# Designing an antibody against Tudor domain-containing protein 7A

Our target is the HTH OST-type domain of zebrafish Tudor domain-containing protein 7A.

Target sequence, whose residues carry no prefix: DVELVKKMLRAVLQSSKHGVAMARLQGDYRALTGEMIPFRKFGHDTLESFLRSIPGVVRLERSITGEVMCFAGV

Starting antibody Fv, with heavy (H:) and light (L:) chains each numbered sequentially: VH: EVQLVQSGAEVKKPGASVKVSCKASGYTFINYYYHWVRQAPGQGLEWIGGIIPVVDTSYYRRKFQGRVTMTADTSTSTVYMELSSLRSEDTAVYYCARRAFLRETRDEDRNYWGQGTLVTVSS VL: DVQVTQSPSSLSASVGDRVTITCRSSQSINPDYPYPFLSWYLHKPGKAPQLLIYDTSNRYSGVPDRFSGSGSGTDFTLTISSLQPEDFATYYCLQLIQMKYTFGQGTKVEIK

Here is the predicted structure of the unmutated complex.
């Protein structure tokens, strides 16, 4: 469940040195797993809220244009 | 040049095990994940399972659960598939293949297969 | 496990014929995401499978434009607009759901 989701997120994010735009993260996650990131199942109303709750997995940075970029945590 | 080179053909008795290797070269091994697919004579293609080396995770089709183990050796850029308790129905050509993690991969990243390894199980 | 069924299982056709192969999944691919992960492969004896179509409708590099793919939800189609001698082969769809890949059972296209 959530631990598998975290592991798959680590896999996607570790493969990109330049980060992954949050707008594209669901697509990359789905390309690996065949499923969408189930943030509502984990009690979150938005993907961003879920990602901020797991800083050991995902680090978020907002770009100058306002786009949220996702990087591997730690 | 990107290559996936598999180990040579094997002949096995029923009840034995076989371990097929797939050595990657020409790219950064850990940036990809890997699948194993087989085709028995006169049969269609069958996905067996996959492995994600960067997170040391493998996953298998239910039919093979308990008989298959997939591993990766990052130091040699090699993935392995071991199939145990062999039966005559396991006679097939076994292929390894790789997949990129990101959807925005180049076209050339979408279609790399090993050359195949014939495993024959006969008494 | 997800089941993927191709239709027909085999067909006989002549050079120049239009060929249509369908692939149906027992589970829906999420319609809210525009890039369903269904691929089509061509397979000839003694060779590794060859990718034709990825993400439902995108031709792989070097694949002739007579090959096209379409579909959504549970139903997907590969069309060969004018069959050529090199197209006699077995065709497979491949779907990813819940971490697992599933091939259809194959469609053998034979010369009439």
């Amino acid at each position: 469940d959530v631990e598998l989701v975290k592991k798959m997120l680590r896999a996607v994010l570790q493969s990109s040195k330049h980060g992954v735009a949050m707008a594209r993260l669901q697509g990359d996650y789905r390309a690996l797993t065949g499923e969408m990131i189930p943030f509502r199942k984990f009690g979150h109303d938005t993907l961003e809220s879920f990602l901020r709750s797991i800083p050991g997995v995902v680090r978020l940075e907002r770009s100058i244009t306002g786009e949220v970029m996702c990087f591997a945590g730690v | 040049e990107v290559q996936l080179v598999q180990s040579g053909a094997e002949v096995k008795k029923p009840g034995a095990s076989v371990k097929v290797s797939c050595k990657a070269s020409g790219y950064t091994f850990i940036n990809y994940y890997y699948h194993w697919v087989r085709q028995a004579p006169g049969q269609g293609l069958e996905w067996i399972g996959g492995i994600i080396p960067v997170v040391d995770t493998s996953y298998y089709r239910r039919k093979f659960q308990g008989r298959v183990t997939m591993t990766a050796d990052t130091s040699t850029s090699t993935v392995y598939m071991e199939l145990s308790s062999l039966r005559s129905e396991d006679t097939a050509v076994y292929y390894c293949a790789r997949r990129a993690f990101l959807r925005e991969t180049r076209d050339e990243d979408r279609n790399y297969w090993g050359q195949g390894t014939l495993v024959t199980v006969s008494s | 496990d997800v089941q993927v069924t191709q239709s027909p299982s085999s067909l006989s056709a002549s050079v120049g014929d239009r060929v249509t192969i369908t692939c149906r999944s027992s589970q829906s691919i999420n319609p809210d995401y525009p890039y369903p992960f269904l691929s089509w492969y061509l397979h000839k004896p003694g060779k590794a499978p060859q990718l034709l179509i990825y993400d439902t409708s995108n031709r792989y590099s070097g694949v002739p434009d007579r090959f096209s793919g379409s579909g959504s939800g549970t139903d997907f189609t590969l069309t060969i607009s004018s069959l050529q001698p090199e197209d006699f082969a077995t065709y497979y769809c491949l779907q990813l759901i819940q971490m697992k890949y599933t091939f259809g059972q194959g469609t053998k296209v034979e010369i009439k």

Every structure and outcome here is computed, and would take experiments to confirm.

## Step 1: H:Tyr33 to Val, L:Phe37 to Glu

We begin by replacing these two aromatics, and the predicted verdict is stabilizing for binding. H:Tyr33 hydrogen-bonds to the Ala31 backbone and rests against Leu32, whereas valine only grazes Leu32. L:Glu37 keeps the phenylalanine's contact with Ala31 but leaves Arg30.

Meanwhile, H:Ile52 reaches Leu32 and H:Phe101 reaches Val12, although H:Glu104 loses its salt bridge to Arg24. Removing bulk may let the neighbouring hydrophobic residues settle closer. We carry both mutations forward as our baseline.

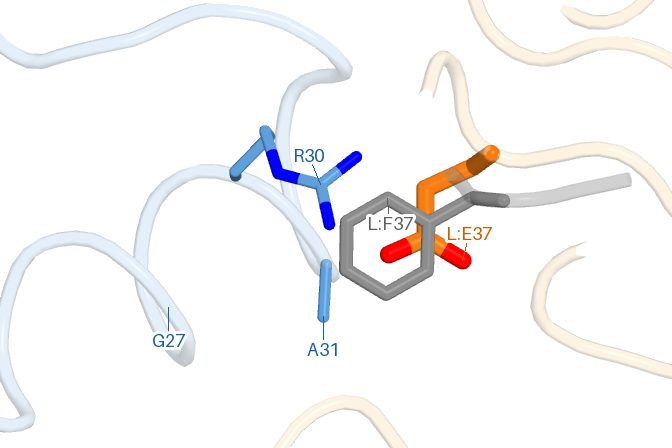
L:Phe37 to Glu near Gly27, Arg30 and Ala31, with the old side chain gray, the new one orange and the target's residues blue. These views use one predicted model apiece and draw its polar contacts as dashes; some don't hold up in repeat predictions, and the text doesn't count them.

## Step 2: H:Arg99 to Lys, H:Leu102 to Arg

With these mutations in place, the modelled binder appears to roughly match the baseline, which we keep. H:Lys99 hydrogen-bonds to the Ala31 backbone, where arginine has no steady contact. H:Leu102 lies against Ser15, Ser16 and Asp28; its replacement hydrogen-bonds to Ser16 and forms a salt bridge with Asp28. But the recently gained Leu32 and Val12 contacts disappear, perhaps cancelling the polar gains.

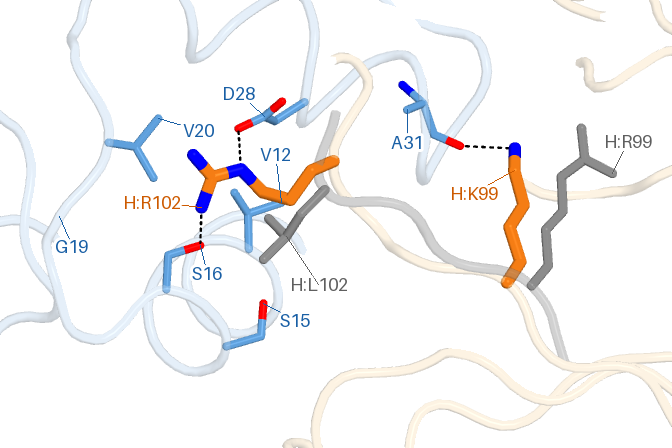
H:Arg99 to Lys and H:Leu102 to Arg, with Ser16, Asp28 and Ala31.

## Step 3: H:Thr57 to Phe, L:Asp32 to Phe

Following these mutations, the complex shows essentially unchanged predicted binding, and we keep neither. H:Thr57 touches only Lys7, while the ring spreads across Leu4, Lys7 and Met8. L:32 has no lasting contact in either form. So we cover more of the helix without a clear return from the pair.

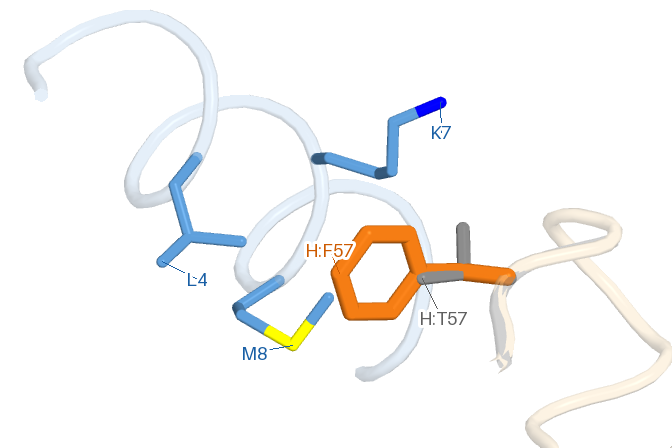
H:Thr57 to Phe beside Leu4, Lys7 and Met8.

## Step 4: H:Leu102 to Arg, L:Tyr33 to Glu

Given these two new charges, the variant is expected to about equal the baseline, so we move on without them. H:Arg102 hydrogen-bonds to Ser16 and the Ser15 backbone, giving up leucine's contact with Asp28. L:Glu33 keeps tyrosine's contact with Met36 and adds a salt bridge to Arg30. The cost of stripping water from charged groups, along with H:Phe101 losing Val12, may offset those bonds.

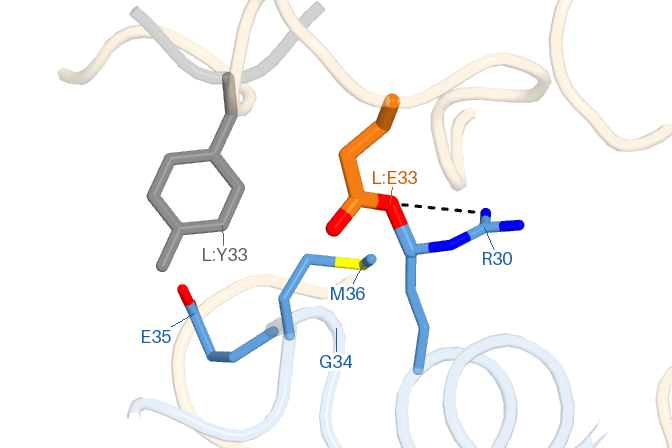
L:Tyr33 to Glu near Arg30 and Met36, with the old binder laid onto the new pose.

## Step 5: H:Val55 to Met, H:Thr57 to Lys, L:Tyr33 to Arg, L:Tyr35 to Gln

With all four introduced, predicted affinity falls sharply, and the baseline stands. In that baseline, H:Val55 sits against Lys7, Arg10 and Ala11, H:Thr57 meets Lys7, L:Tyr33 meets Met36, and the L:Tyr35 backbone bonds to Arg30. The variant cannot be placed reliably on the target. New positive charges near Lys7 and Arg30 could be responsible, but we have no trustworthy contacts to check.

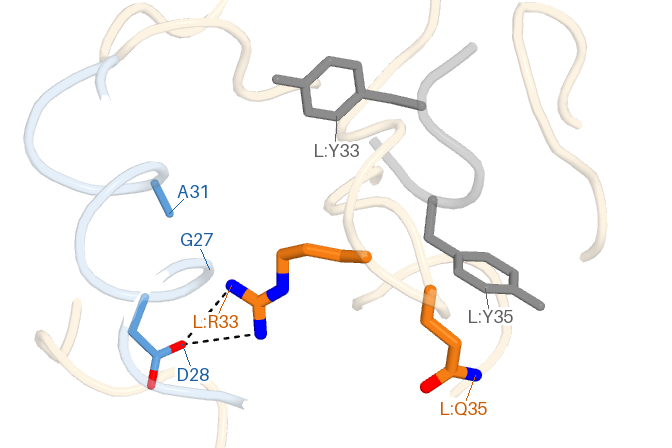
L:Tyr33 to Arg and L:Tyr35 to Gln, with Gly27, Asp28 and Ala31 and the old binder overlaid on the new pose.

## Step 6: H:Val55 to Ile, L:Tyr33 to Trp

For these two enlargements, the computed verdict is neutral, and neither is kept. Isoleucine touches the same Lys7, Arg10 and Ala11 as valine. Tryptophan retains Met36 and adds packing and a hydrogen bond with Glu35. Elsewhere, contacts come and go: H:Val54 gains Gln14, for example, while H:Leu102 loses Ser16. Both sites seem to tolerate a modestly larger residue of similar character.

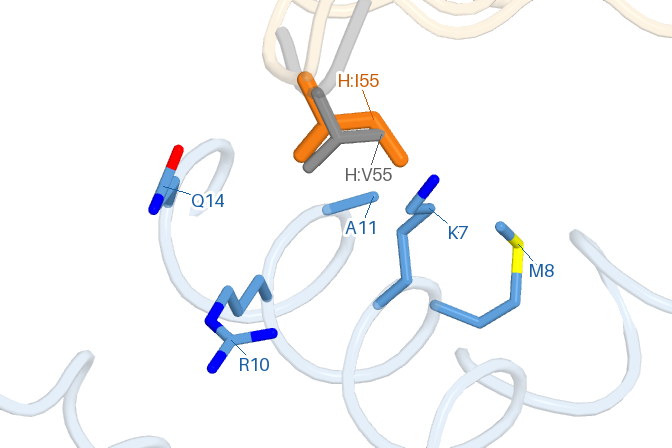
H:Val55 to Ile beside Lys7, Arg10 and Ala11.

## Step 7: H:Val33 to Leu, H:Val54 to Asn, L:Glu37 to Thr, L:Met99 to Phe

With this set in place, the modelled binder underperforms the baseline by a wide margin, and we drop it. H:Leu33 still only grazes Leu32. H:Asn54 trades packing against Ala11 for a bond to its backbone, and L:Thr37 meets Arg30 instead of Ala31. L:Phe99 adds Leu4 and Glu35 to methionine's Met8 and Thr33.

Now notice its neighbour: L:Gln98 loses its backbone hydrogen bonds to Thr33 and Glu35. The rigid ring may displace this loop, though we cannot single out one mutation among four.

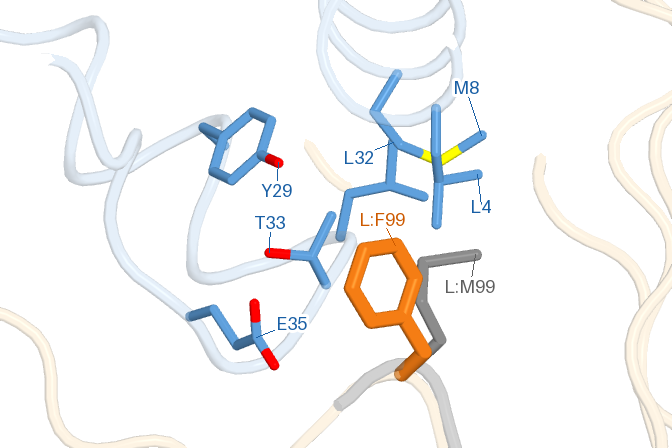
L:Met99 to Phe among Leu4, Met8, Thr33 and Glu35.

## Step 8: L:Glu37 to Tyr, L:Leu96 to Met

Following this pair, the complex shows impaired predicted binding, so the baseline stays. Tyrosine adds Arg30 to glutamate's Ala31 contact, and methionine adds Leu32 to leucine's Thr33 and Gly34. But H:Asn31 loses Ser15, H:Ile52 loses Leu32 and H:Phe101 loses Ala11. Despite some new contacts, the heavy chain may be sitting less comfortably.

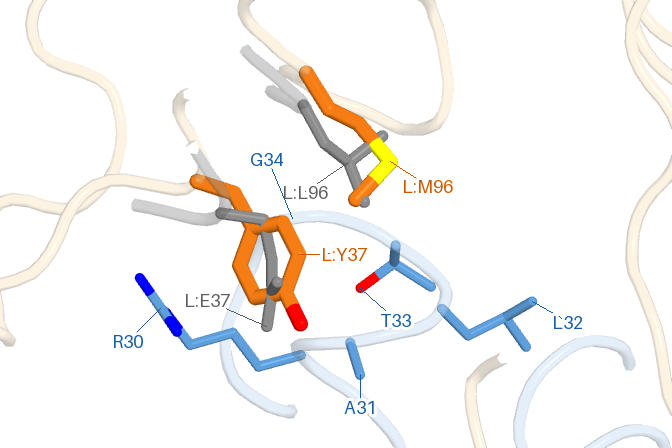
L:Glu37 to Tyr and L:Leu96 to Met along Arg30 through Gly34.

## Step 9: H:Leu102 to Trp, H:Glu104 to Ser, L:Glu37 to Gln, L:Ile97 to Arg

Given these four, the variant is expected to fall short of the baseline, and we set it aside. Tryptophan keeps Asp28 but loses Ser15 and Ser16, and H:Ser104 gives up a faint touch on Ser16. L:Gln37 exchanges Ala31 for hydrogen bonds to Arg30, while L:Arg97 turns a marginal Glu35 contact into a salt bridge. H:Phe101 also loses Val12, so the polar gains may not repay the lost packing.

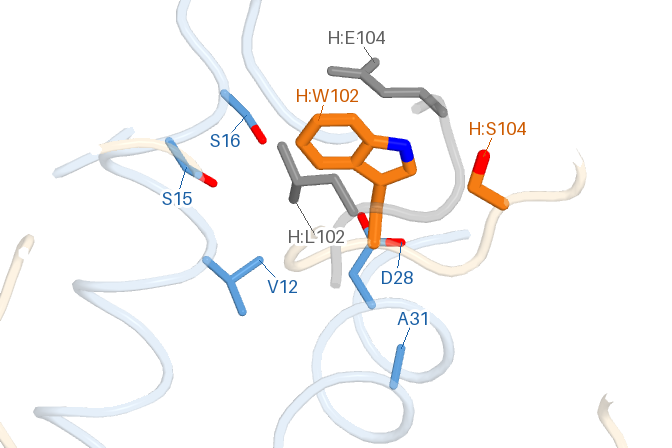
H:Leu102 to Trp and H:Glu104 to Ser, with Ser15, Ser16 and Asp28.

## Step 10: H:Val55 to Trp, L:Glu37 to Gln

With these introduced, computed affinity drops steeply, and we keep neither. No dependable pose emerges to show what becomes of valine's contacts with Lys7, Arg10 and Ala11, or glutamate's with Ala31. Tryptophan may be too large to lie against that helix, although the glutamine could contribute too.

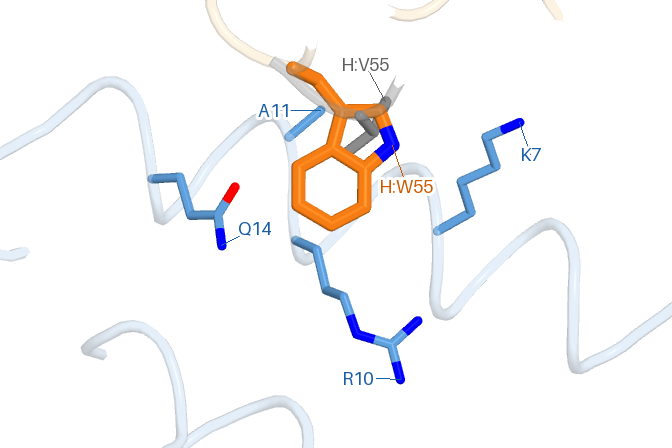
H:Val55 to Trp, with Lys7, Arg10, Ala11 and Gln14.

## Step 11: L:Pro36 to Tyr, L:Gln98 to Arg

For this pair, the predicted verdict is neutral, leaving the baseline unchanged. L:36 stays peripheral, brushing Gly34 instead of Arg30. L:Arg98 preserves the backbone bond to Thr33 and swaps the one to Glu35 for a salt bridge, which looks like an even trade.

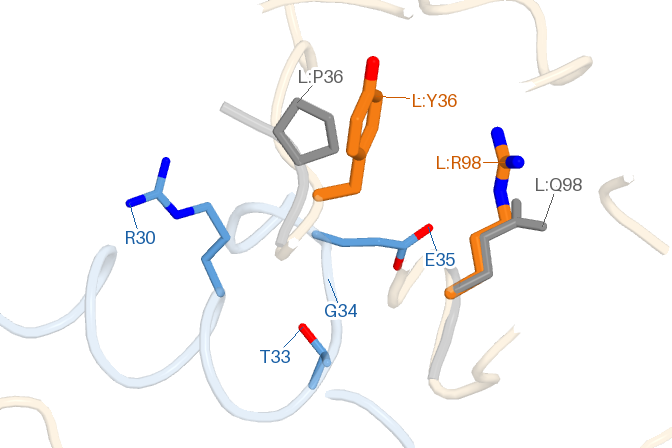
L:Pro36 to Tyr and L:Gln98 to Arg, with Arg30, Thr33, Gly34 and Glu35.

## Step 12: H:Val55 to Glu, L:Glu37 to Met

With both in place, the binder is predicted to fall far below the baseline, and we discard them. H:Glu55 keeps valine's partners and even forms a salt bridge with Arg10. L:Met37 touches Arg30 as well as Ala31, while L:Tyr33 loses Met36. These contacts hardly explain so large a loss. Partly burying a carboxylate against Ala11 may cost more than the salt bridge returns.

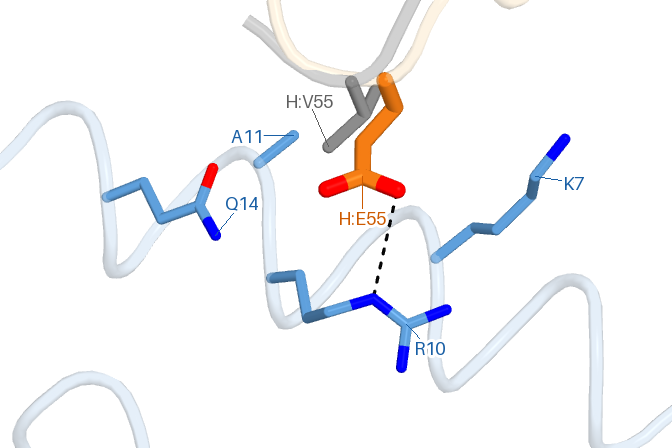
H:Val55 to Glu beside Lys7, Arg10 and Ala11.

## Step 13: H:Phe101 to Ile, H:Leu102 to Gly

Following this trimming, computed binding is about the same, and the baseline holds. Isoleucine retains Val12, Ser15 and Leu32 but releases Ala11 and Ala31. Glycine loses both serines and only skims Asp28. New contacts elsewhere, including a hydrogen bond from L:Tyr33 to Arg30, may compensate. Neither large side chain seems indispensable.

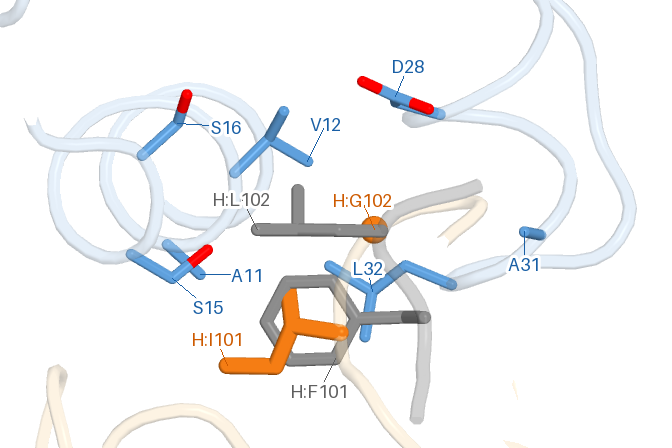
H:Phe101 to Ile and H:Leu102 to Gly, with Val12, Ser15, Asp28 and Leu32.

## Step 14: H:Val55 to Ile, H:Thr57 to Phe

Given these two together, the variant is expected to surpass the baseline slightly, and it becomes our new baseline. Isoleucine keeps Lys7, Arg10 and Ala11, and phenylalanine extends threonine's Lys7 contact to Leu4 and Met8. L:Met99 also reaches Leu4.

We have seen each mutation in a neutral pair with a different partner. Together, they may form a more continuous hydrophobic surface along this helix.

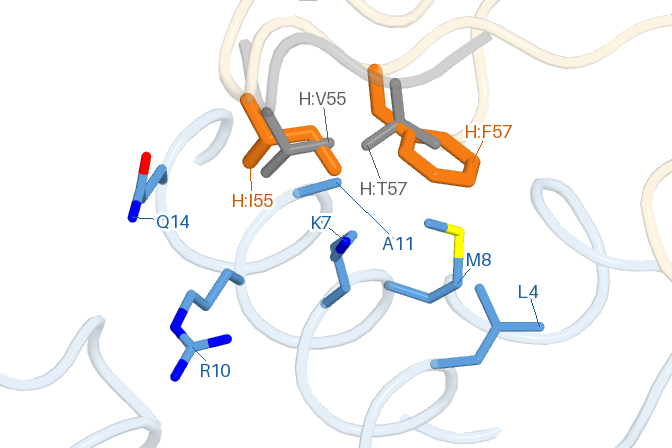
H:Val55 to Ile and H:Thr57 to Phe, with Leu4, Lys7, Met8, Arg10 and Ala11.

## Step 15: H:Leu102 to Arg, L:Asp32 to Phe

With these introduced, predicted affinity slips slightly, so neither stays. L:32 again makes no stable contact. H:Arg102 hydrogen-bonds to Ser16 and the Ser15 backbone but lacks leucine's contact with Val12. H:Phe101 loses Val12 and Ala31, and H:Arg103 comes close to the like charge of Arg30. Either effect could outweigh the new bonds.

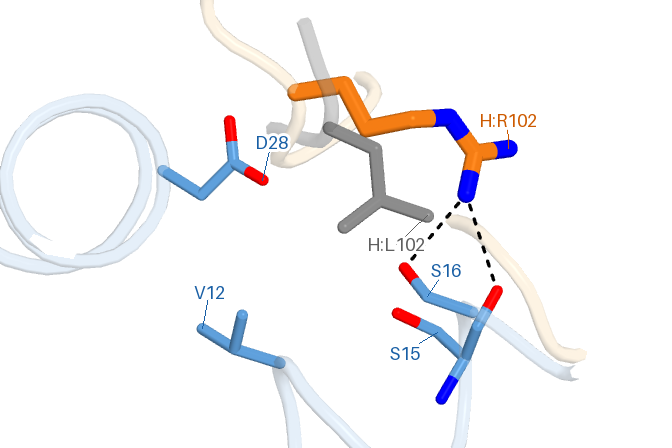
H:Leu102 to Arg among Val12, Ser15, Ser16 and Asp28.

## Step 16: H:Ile55 to Val, H:Leu102 to Arg, H:Arg110 to Phe, L:Ile97 to Leu

For this combination, the computed verdict is destabilizing, and we leave it behind. Valine keeps isoleucine's partners, H:110 has no steady contact either way, and L:97 remains marginal. H:Arg102 bonds to Ser16 and pairs with Asp28 but gives up Val12 and Ser15. H:Arg103 again approaches Arg30, so repulsion and thinner packing are plausible contributors.

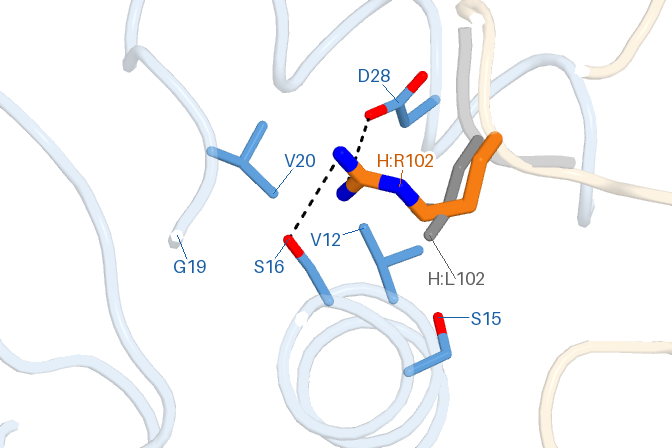
H:Leu102 to Arg, with Val12, Ser16, Val20 and Asp28.

## Step 17: H:Phe101 to Ile, H:Leu102 to Arg, L:Glu37 to Leu, L:Leu96 to His

With these four in place, the modelled binder appears to outbind the baseline slightly, and we keep them all. H:Ile101 releases Ala11 and Ala31 but holds Val12, Ser15 and Leu32. H:Arg102 leaves Val12 and Ser15, bonds to Ser16, touches Val20 and forms a salt bridge with Asp28, despite nearby Arg24.

L:Leu37 replaces glutamate's salt bridge to Arg30, present in this baseline, with packing against Arg30 and Gly34. L:His96 retains Thr33 and Gly34 and adds a hydrogen bond to the Leu32 backbone, although L:Gln98 loses its bond to Thr33. The smaller H:101 may help accommodate arginine next door, but the credit belongs to the set.

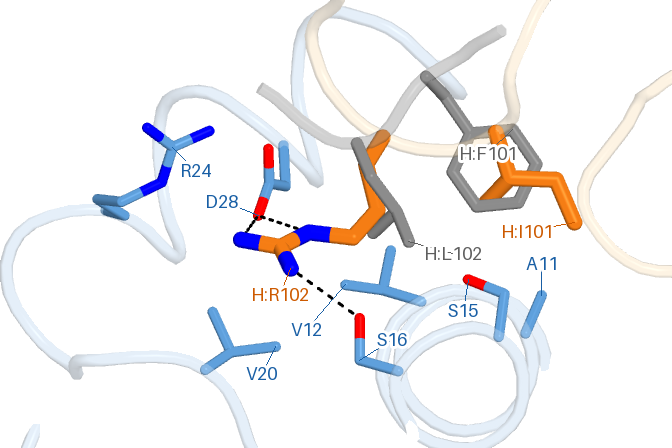
H:Phe101 to Ile and H:Leu102 to Arg, with Val12, Ser16, Arg24, Asp28 and Leu32.

## The final design

Steps 1, 14 and 17 give our best design, which has a confidently modelled interface and is predicted to bind far better than the start.

Its sequence is: VH: EVQLVQSGAEVKKPGASVKVSCKASGYTFINYVYHWVRQAPGQGLEWIGGIIPVIDFSYYRRKFQGRVTMTADTSTSTVYMELSSLRSEDTAVYYCARRAIRRETRDEDRNYWGQGTLVTVSS VL: DVQVTQSPSSLSASVGDRVTITCRSSQSINPDYPYPLLSWYLHKPGKAPQLLIYDTSNRYSGVPDRFSGSGSGTDFTLTISSLQPEDFATYYCLQHIQMKYTFGQGTKVEIK

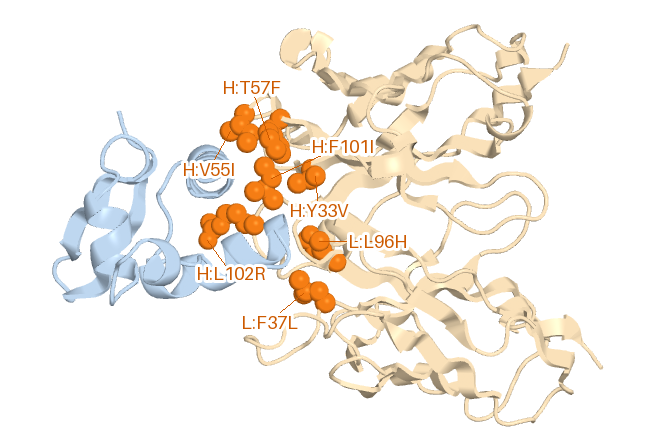
The whole final complex, with the target pale blue, the binder pale orange and side chains that differ from the start as orange spheres.

## What this target wants

So what do the predictions favor? Along the helix from Leu4 to Ser15, they favor hydrophobic coverage from H:Ile52, H:Val54, H:Ile55, H:Phe57, H:Ile101 and L:Met99. H:55 seems to need a compact, branched side chain: methionine, tryptophan and glutamate all accompany large predicted losses, though never as lone mutations.

From Asp28 to Glu35, they favor hydrogen bonds involving backbone atoms, made by H:Arg103, L:Tyr35, L:His96, L:Gln98 and L:Met99, with a small valine at H:33. Arginine at H:102 complements Ser16 and Asp28, but joins a predicted gain in only one combination. At L:37, glutamate and leucine appear in improvements, while threonine, tyrosine, glutamine and methionine appear only in losses.

Finally, the predictions caution against bulk or charge at H:55, against pushing H:Arg103 toward Arg30, and against adding salt bridges at the expense of packing around Val12 and Leu32.